Researcher: The target is Protein RSI-1, from Magnoliopsida.

Target sequence: MVLTYLVIAQSLKGYKKLRPRDCKPKCTYRCSATSHKKPCMFFCQKCCAKCLCVPKGVYGNKQACACYNNWKTKEGKPKCP

Starting binder sequence: GDEYKEVIKEFIERIDELSVNEIFEEMDRMATDPKFSEEQQREILEFREYIEKNLVDPKNPDANLEEVAEDVREFLQDYLEQ

The two are predicted to dock like this:
């Protein structure tokens, strides 16, 4: 069944999408180690609003959040901290 | 007071007519404008520098003009809601 396969495939990716209200606390932790907290929080929350995922840890690990990892500017610079 | 809000509103009204470098110049002016608190001045300067460093190609700054203007507008609009 196509619907059953899609549900299983989503579960095998490991994590459910965040609720929108979860973005702020997840970004607060993600941005806790940077000296540039205001821009970090702004872009993290912007990216989380689109992706409903924030990589675990205070840096790196973006591969866990494909949408977050793949968001680039037109010039190819990473948008999401 | 709230005189900084009028500065923001006037800037936002015309931001779509500006280049990236002109947007940065206006943010630099706000970052030294006594109508803004010292904390607001520091936050505006930090945001402006972050965009320049991380989101803009210095050889072609206007390539991301629409994204920069949107991000700057959104960032500054948050001050209007305080």
């Amino acid at each position: 069944m196509v619907l059953t396969y899609l549900v299983i495939a989503q579960s095998l990716k490991g994590y459910k999408k965040l609720r929108p209200r979860d973005c702020k606390p997840k970004c607060t932790y993600r941005c806790s180690a940077t000296s540039h907290k205001k821009p970090c929080m702004f872009f993290c929350q912007k990216c989380c609003a689109k992706c409903l995922c924030v990589p675990k840890g205070v840096y790196g690990n973006k591969q866990a959040c494909a949408c977050y990892n793949n968001w680039k500017t037109k010039e190819g610079k990473p948008k999401c901290p | 007071g709230d005189e900084y809000k009028e500065v923001i509103k006037e800037f936002i009204e015309r931001i779509d007519e500006l280049s990236v470098n002109e947007i940065f110049e206006e943010m630099d002016r706000m970052a030294t404008d006594p109508k803004f608190s010292e904390e607001q001045q520091r936050e505006i300067l930090e945001f402006r520098e972050y965009i320049e460093k991380n989101l803009v190609d210095p050889k072609n700054p206007d390539a991301n003009l629409e994204e920069v203007a949107e991000d700057v507008r959104e960032f500054l609009q948050d001050y209007l809601e305080q």

Modeller: All structures and binding outcomes here are computed, not measured.

Researcher: Take asparagine in place of Glu67 and tryptophan in place of Asp71, both in binder helix 4. Glu67 grazes the target around Lys74 and Lys79; Asp71 packs on its Phe42 and Phe43 and salt-bridges Lys46 and Lys79. Is binding better?

Modeller: No, it is predicted to be far worse, with no reliable pose. Removing acids beside lysines probably hurts, though either substitution could be responsible.

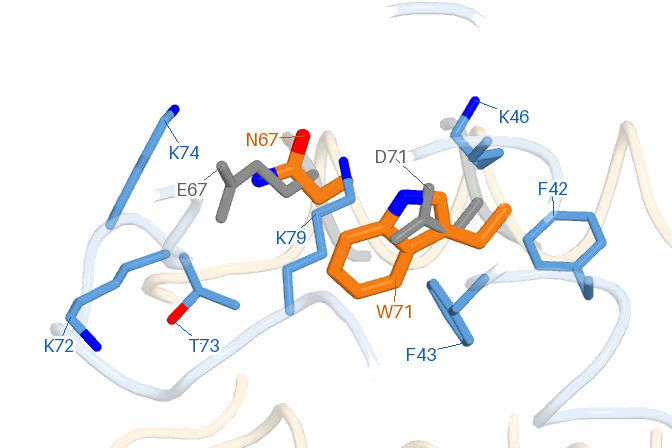
Tryptophan at 71 and asparagine at 67 near target Phe42, Phe43, Lys46 and Lys79, with old side chains gray, new ones orange and target residues blue. Each close-up shows one of several predicted models, with close polar atoms joined by dashes; the text follows the consensus of the predictions, so the two can differ.

Researcher: Classify the effect of valine in place of Glu66 and tryptophan in place of Glu70. These helix 4 acids only brush target Lys74 and Lys46, respectively.

Modeller: Predicted binding is greatly decreased, and placement becomes uncertain. Such light contacts explain little, but negative charge near lysines may matter.

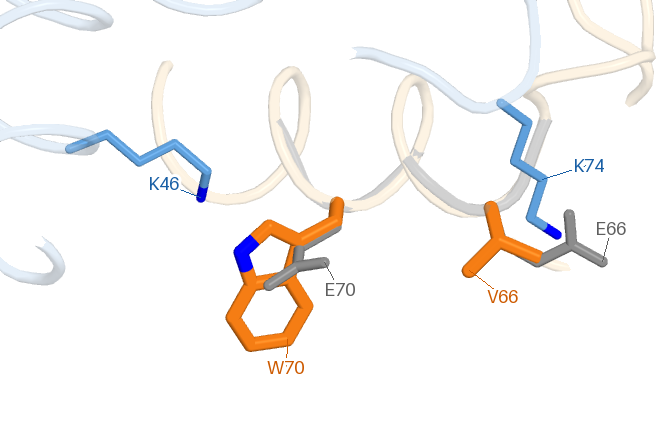
Tryptophan at 70 and valine at 66, overlaid on the earlier pose, with target Lys46 and Lys74.

Researcher: Glu43, in binder helix 3, packs and pairs with target Lys38; Arg73, in helix 4, has no steady contact. With aspartate in place of Glu43 and tyrosine in place of Arg73, do we lose affinity?

Modeller: Yes, predicted affinity falls. Asp43 keeps the salt bridge and Tyr73 makes no lasting contact. Binder Glu67 gains a bridge to target Lys79, but the binder's loop loses contacts with Lys74 and Glu75, which might explain the decline.

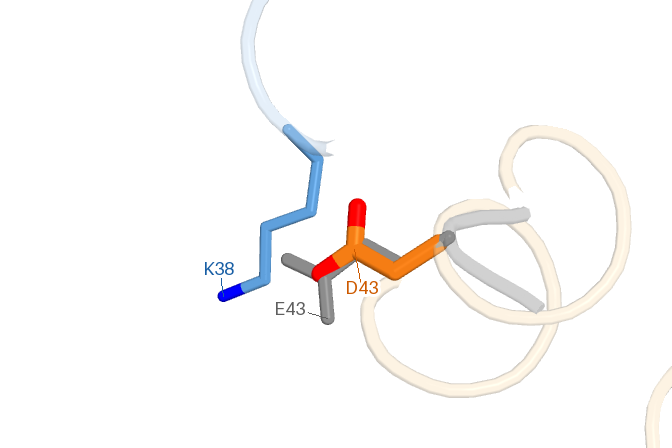
Aspartate in place of Glu43, with target Lys38.

Researcher: Is binding better with alanine in place of Glu43, the partner of Lys38, and arginine in place of Tyr50, which rests on target Pro39 and Phe43 from helix 3?

Modeller: No, the prediction is much worse, with no dependable pose. Losing a salt bridge and putting charge against a hydrophobic patch are both plausible causes.

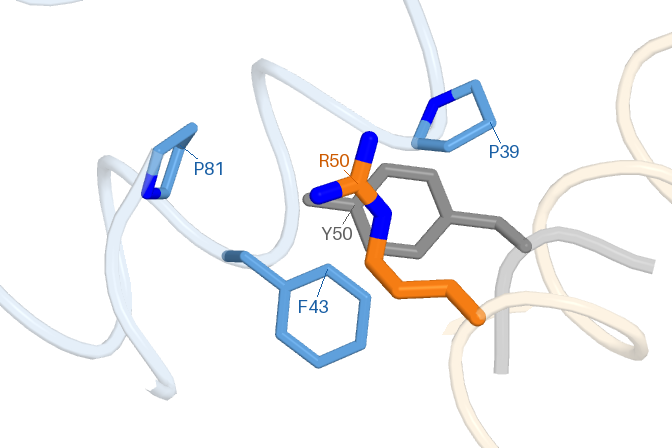
Arginine in place of Tyr50, with target Pro39, Phe43 and Pro81.

Researcher: How would you classify asparagine in place of Glu43 alone, again opposite target Lys38?

Modeller: As a large predicted decrease, without a trustworthy pose. Aspartate, similar in size, kept the salt bridge, so charge seems important here.

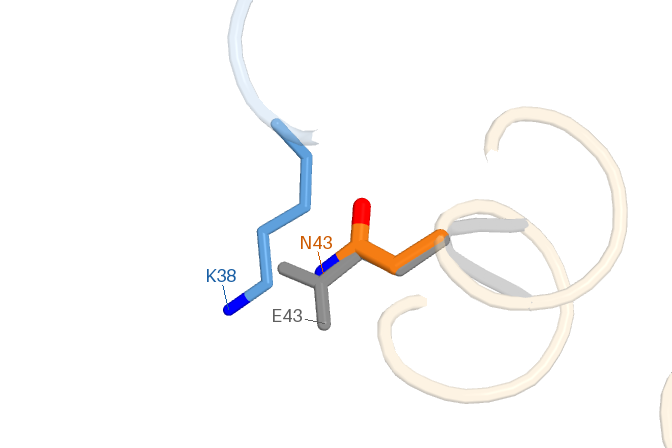
Asparagine in place of Glu43, overlaid on the earlier pose, with target Lys38.

Researcher: If we put tryptophan in place of Tyr50, over target Pro39 and Phe43, do we lose affinity?

Modeller: No, we are predicted to gain it, and this variant becomes the incumbent. Trp50 keeps those contacts and reaches target His36, Cys40 and Pro81; its larger ring probably covers the patch more fully. Binder Glu67 gains a salt bridge to Lys79, although Glu46 and Asn64 lose hydrogen bonds.

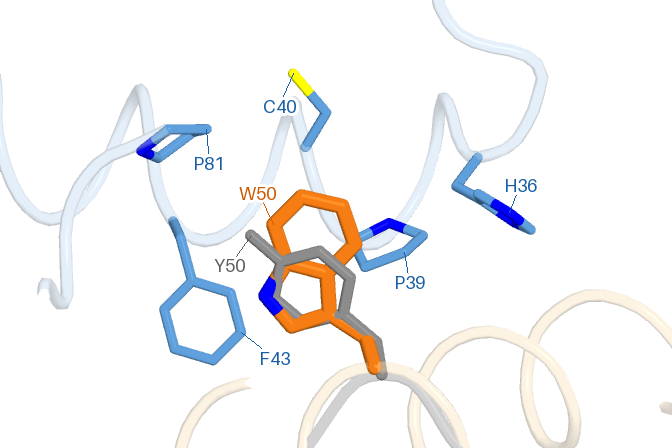
Tryptophan in place of Tyr50, with target His36, Pro39, Cys40, Phe43 and Pro81.

Researcher: Next is threonine in place of Trp50, on that patch, with glutamate in place of Asp57, a loop acid close to the target's like-charged Glu75. Is binding better?

Modeller: No, far worse in the prediction, which settles on no pose. Threonine is probably too small to cover the patch, and Glu57 keeps the potentially repulsive charge.

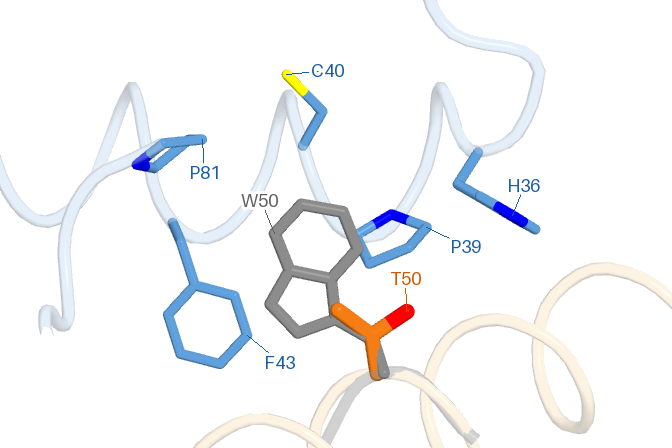
Threonine in place of Trp50, overlaid on the earlier pose, with target His36, Pro39, Cys40, Phe43 and Pro81.

Researcher: Classify isoleucine in place of Leu55 with phenylalanine in place of Leu80. Leu55, in helix 3, lies against target Phe43 and Thr73; Leu80, in helix 4, has no stable contact.

Modeller: Modelled binding is sharply decreased. Ile55 touches the same residues and Phe80 stays off the target, so those contacts don't explain it. Isoleucine's branching near the backbone may suit the helix poorly, or Phe80 may disturb the fold.

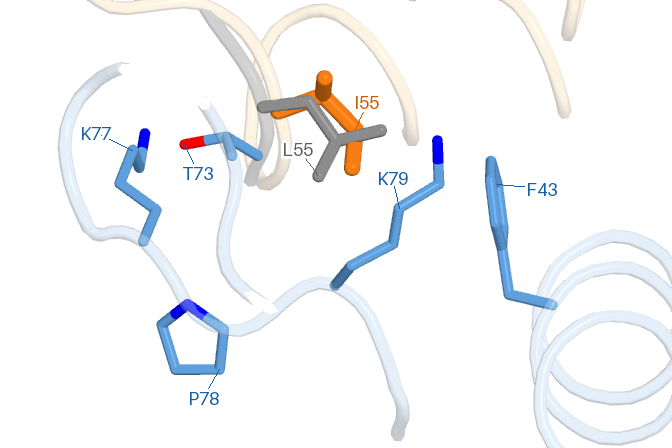
Isoleucine in place of Leu55, with target Phe43, Thr73 and Lys79.

Researcher: Do we lose affinity with lysine in place of Arg48 and proline in place of Ala63? Arg48, in helix 3, has no steady target contact; Ala63, in the loop, packs on target Glu75.

Modeller: No, predicted affinity rises, and both substitutions enter the incumbent. Lys48 stays off the target and Pro63 only skims Lys74 and Glu75. Binder Asp57 no longer crowds Glu75, and Glu46 regains its hydrogen bond to target His36. Proline may stiffen the loop helpfully, but its effect isn't isolated.

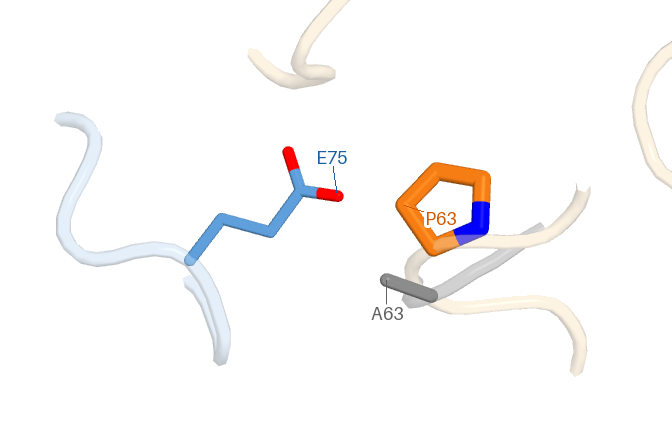
Proline in place of Ala63, with target Glu75.

Researcher: Is binding better with aspartate in place of Glu43 and asparagine in place of Glu46? In helix 3, Glu43 packs on target Lys38, while Glu46 hydrogen-bonds to His36 and packs on it and Pro39.

Modeller: Not better; about unchanged in the prediction, so the incumbent stays. Both keep their packing. Asn46 lacks the hydrogen bond, but binder Glu49 supplies one to His36, perhaps compensating.

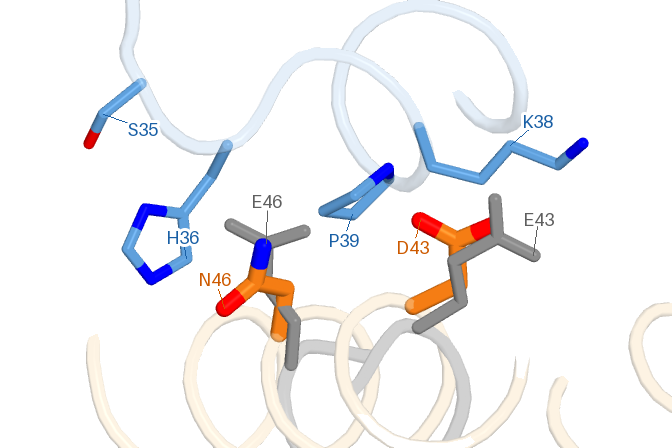
Asparagine at 46 and aspartate at 43, with target His36, Lys38 and Pro39.

Researcher: Classify tyrosine in place of Phe47 with phenylalanine in place of Tyr79. Phe47, in helix 3, packs on target Pro39, Phe42 and Phe43; Tyr79, in helix 4, grazes Lys38.

Modeller: Predicted binding is strongly decreased, with no convincing pose. Burying a hydroxyl in that hydrophobic patch may be costly, though losing Tyr79's could also contribute.

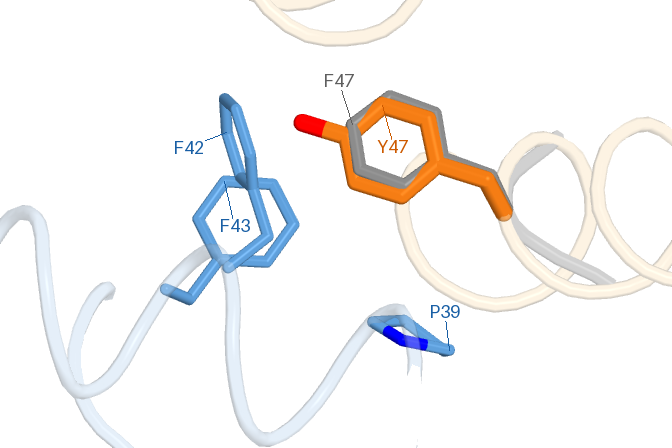
Tyrosine in place of Phe47, overlaid on the earlier pose, with target Pro39, Phe42 and Phe43.

Researcher: Leu55 now touches target Phe43, Thr73 and Lys79, and Asp71 still bridges Lys46 and Lys79. With valine in place of Leu55 and leucine in place of Asp71, do we lose affinity?

Modeller: Yes, predicted affinity falls steeply and the pose is unresolved. Leucine cannot form salt bridges, and valine branches like isoleucine; either could hurt.

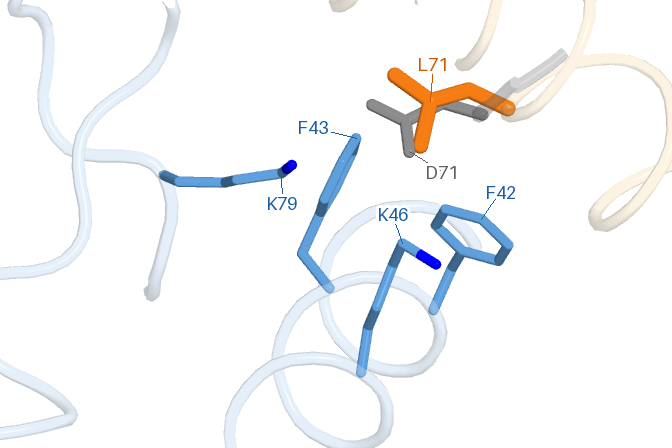
Leucine in place of Asp71, with target Phe42, Phe43, Lys46 and Lys79.

Researcher: Is binding better with phenylalanine in place of Leu55, at that same site, and aspartate in place of Glu67, which packs on target Thr73 and pairs with Lys79?

Modeller: Not better; the prediction is about level, and neither is kept. Phe55 retains leucine's contacts. Asp67 trades the salt bridge for a hydrogen bond to the backbone of target Lys74, whose side chain pairs with binder Glu66, possibly offsetting the loss.

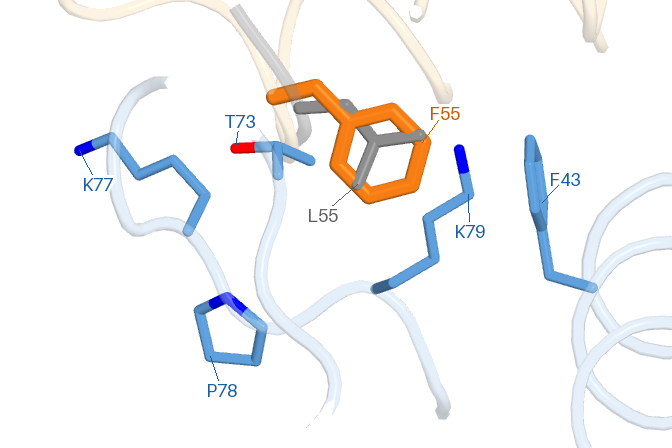
Phenylalanine in place of Leu55, with target Phe43, Thr73 and Lys79.

Researcher: Classify glutamine in place of Glu43 with arginine in place of Glu67. These acids meet target Lys38 and Lys79, respectively.

Modeller: Computed binding is greatly decreased, with no credible pose. Neutralizing one acid and reversing the other's charge probably both suit these lysines poorly.

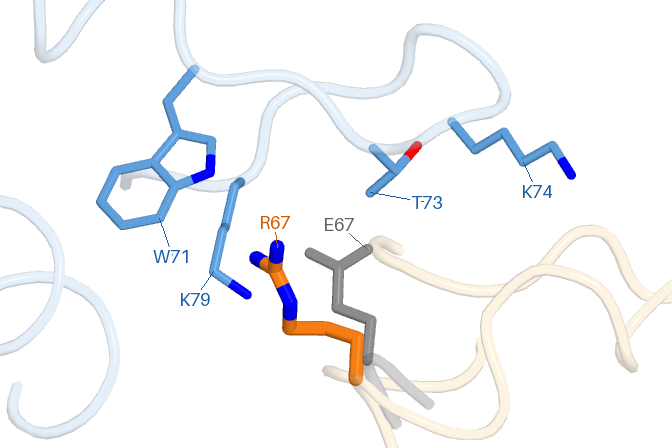
Arginine in place of Glu67, with target Thr73, Lys74 and Lys79.

Researcher: With aspartate in place of Glu13, in helix 1 and without steady target contact, do we lose affinity?

Modeller: No, predicted affinity is roughly kept, and the incumbent stands. Asp13 also stays off the target and preserves the charge, so probably alters little.

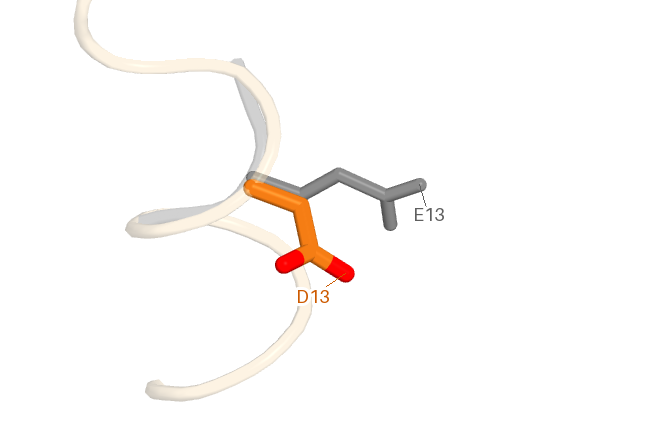
Aspartate in place of Glu13, with no target residue close enough to draw.

Researcher: Is binding better with leucine in place of Phe47, against target Pro39, Phe42 and Phe43, and aspartate in place of Glu81, a helix 4 residue with no lasting contact?

Modeller: Better, yes, by prediction, and both are kept. Leu47 packs only on Phe43, Asp81 stays off the target, and binder Glu49 takes over Glu46's hydrogen bond to His36. Reduced packing doesn't explain a gain. Leucine may fit more easily near Trp50, but neither substitution is tested alone.

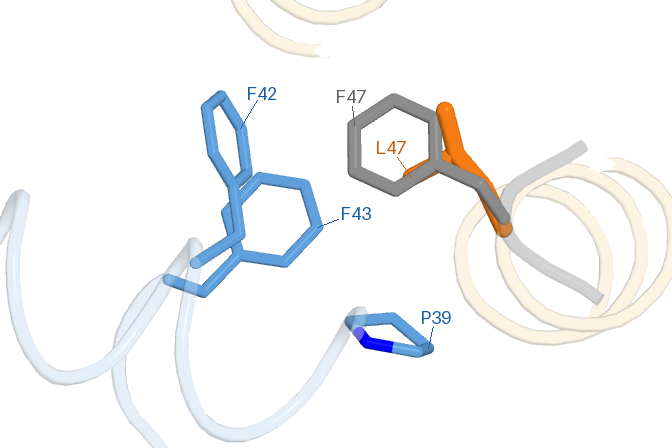
Leucine in place of Phe47, with target Pro39, Phe42 and Phe43.

Researcher: Which design is best overall?

Modeller: That variant, which carries Leu47, Lys48, Trp50, Pro63 and Asp81. It is predicted to bind far better than the start, with a confidently modelled interface.

Final binder sequence: GDEYKEVIKEFIERIDELSVNEIFEEMDRMATDPKFSEEQQREILELKEWIEKNLVDPKNPDPNLEEVAEDVREFLQDYLDQ

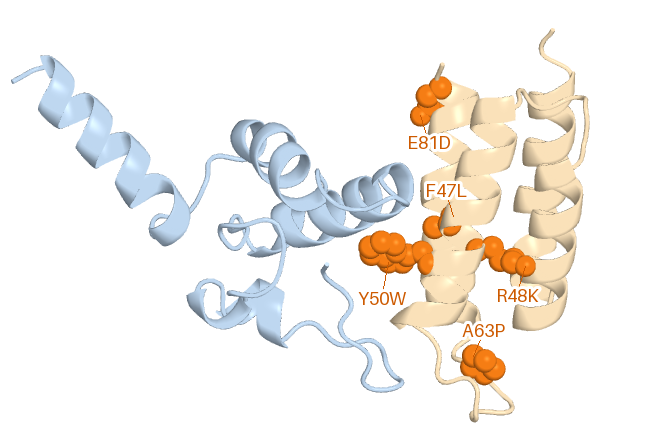
The final complex, with the target pale blue, the binder pale orange and side chains that differ from the start as orange spheres.

Researcher: What does this target want from a binder?

Modeller: The predictions favor hydrophobic side chains over target Pro39, Phe42 and Phe43, bordered by acids facing its lysines. On the binder, tryptophan at 50 is the clearest gain. Leucine suits 47, leucine or phenylalanine suits 55, and Phe75 covers target Lys38 and Phe42. Acids are favored at 43, near Lys38, and at 67 and 71, near Lys79 and Lys46; binder Glu74 and Asp78 add salt bridges to Lys46 and Lys38. Glu46 or Glu49 can hydrogen-bond to target His36, and proline at 63 may help the loop.

The predictions disfavor removing the charge at 43. With less certainty, since these substitutions come in pairs, they argue against losing the acids at 66, 67, 70 and 71, and against threonine or arginine at 50, tyrosine at 47, and isoleucine or valine at 55.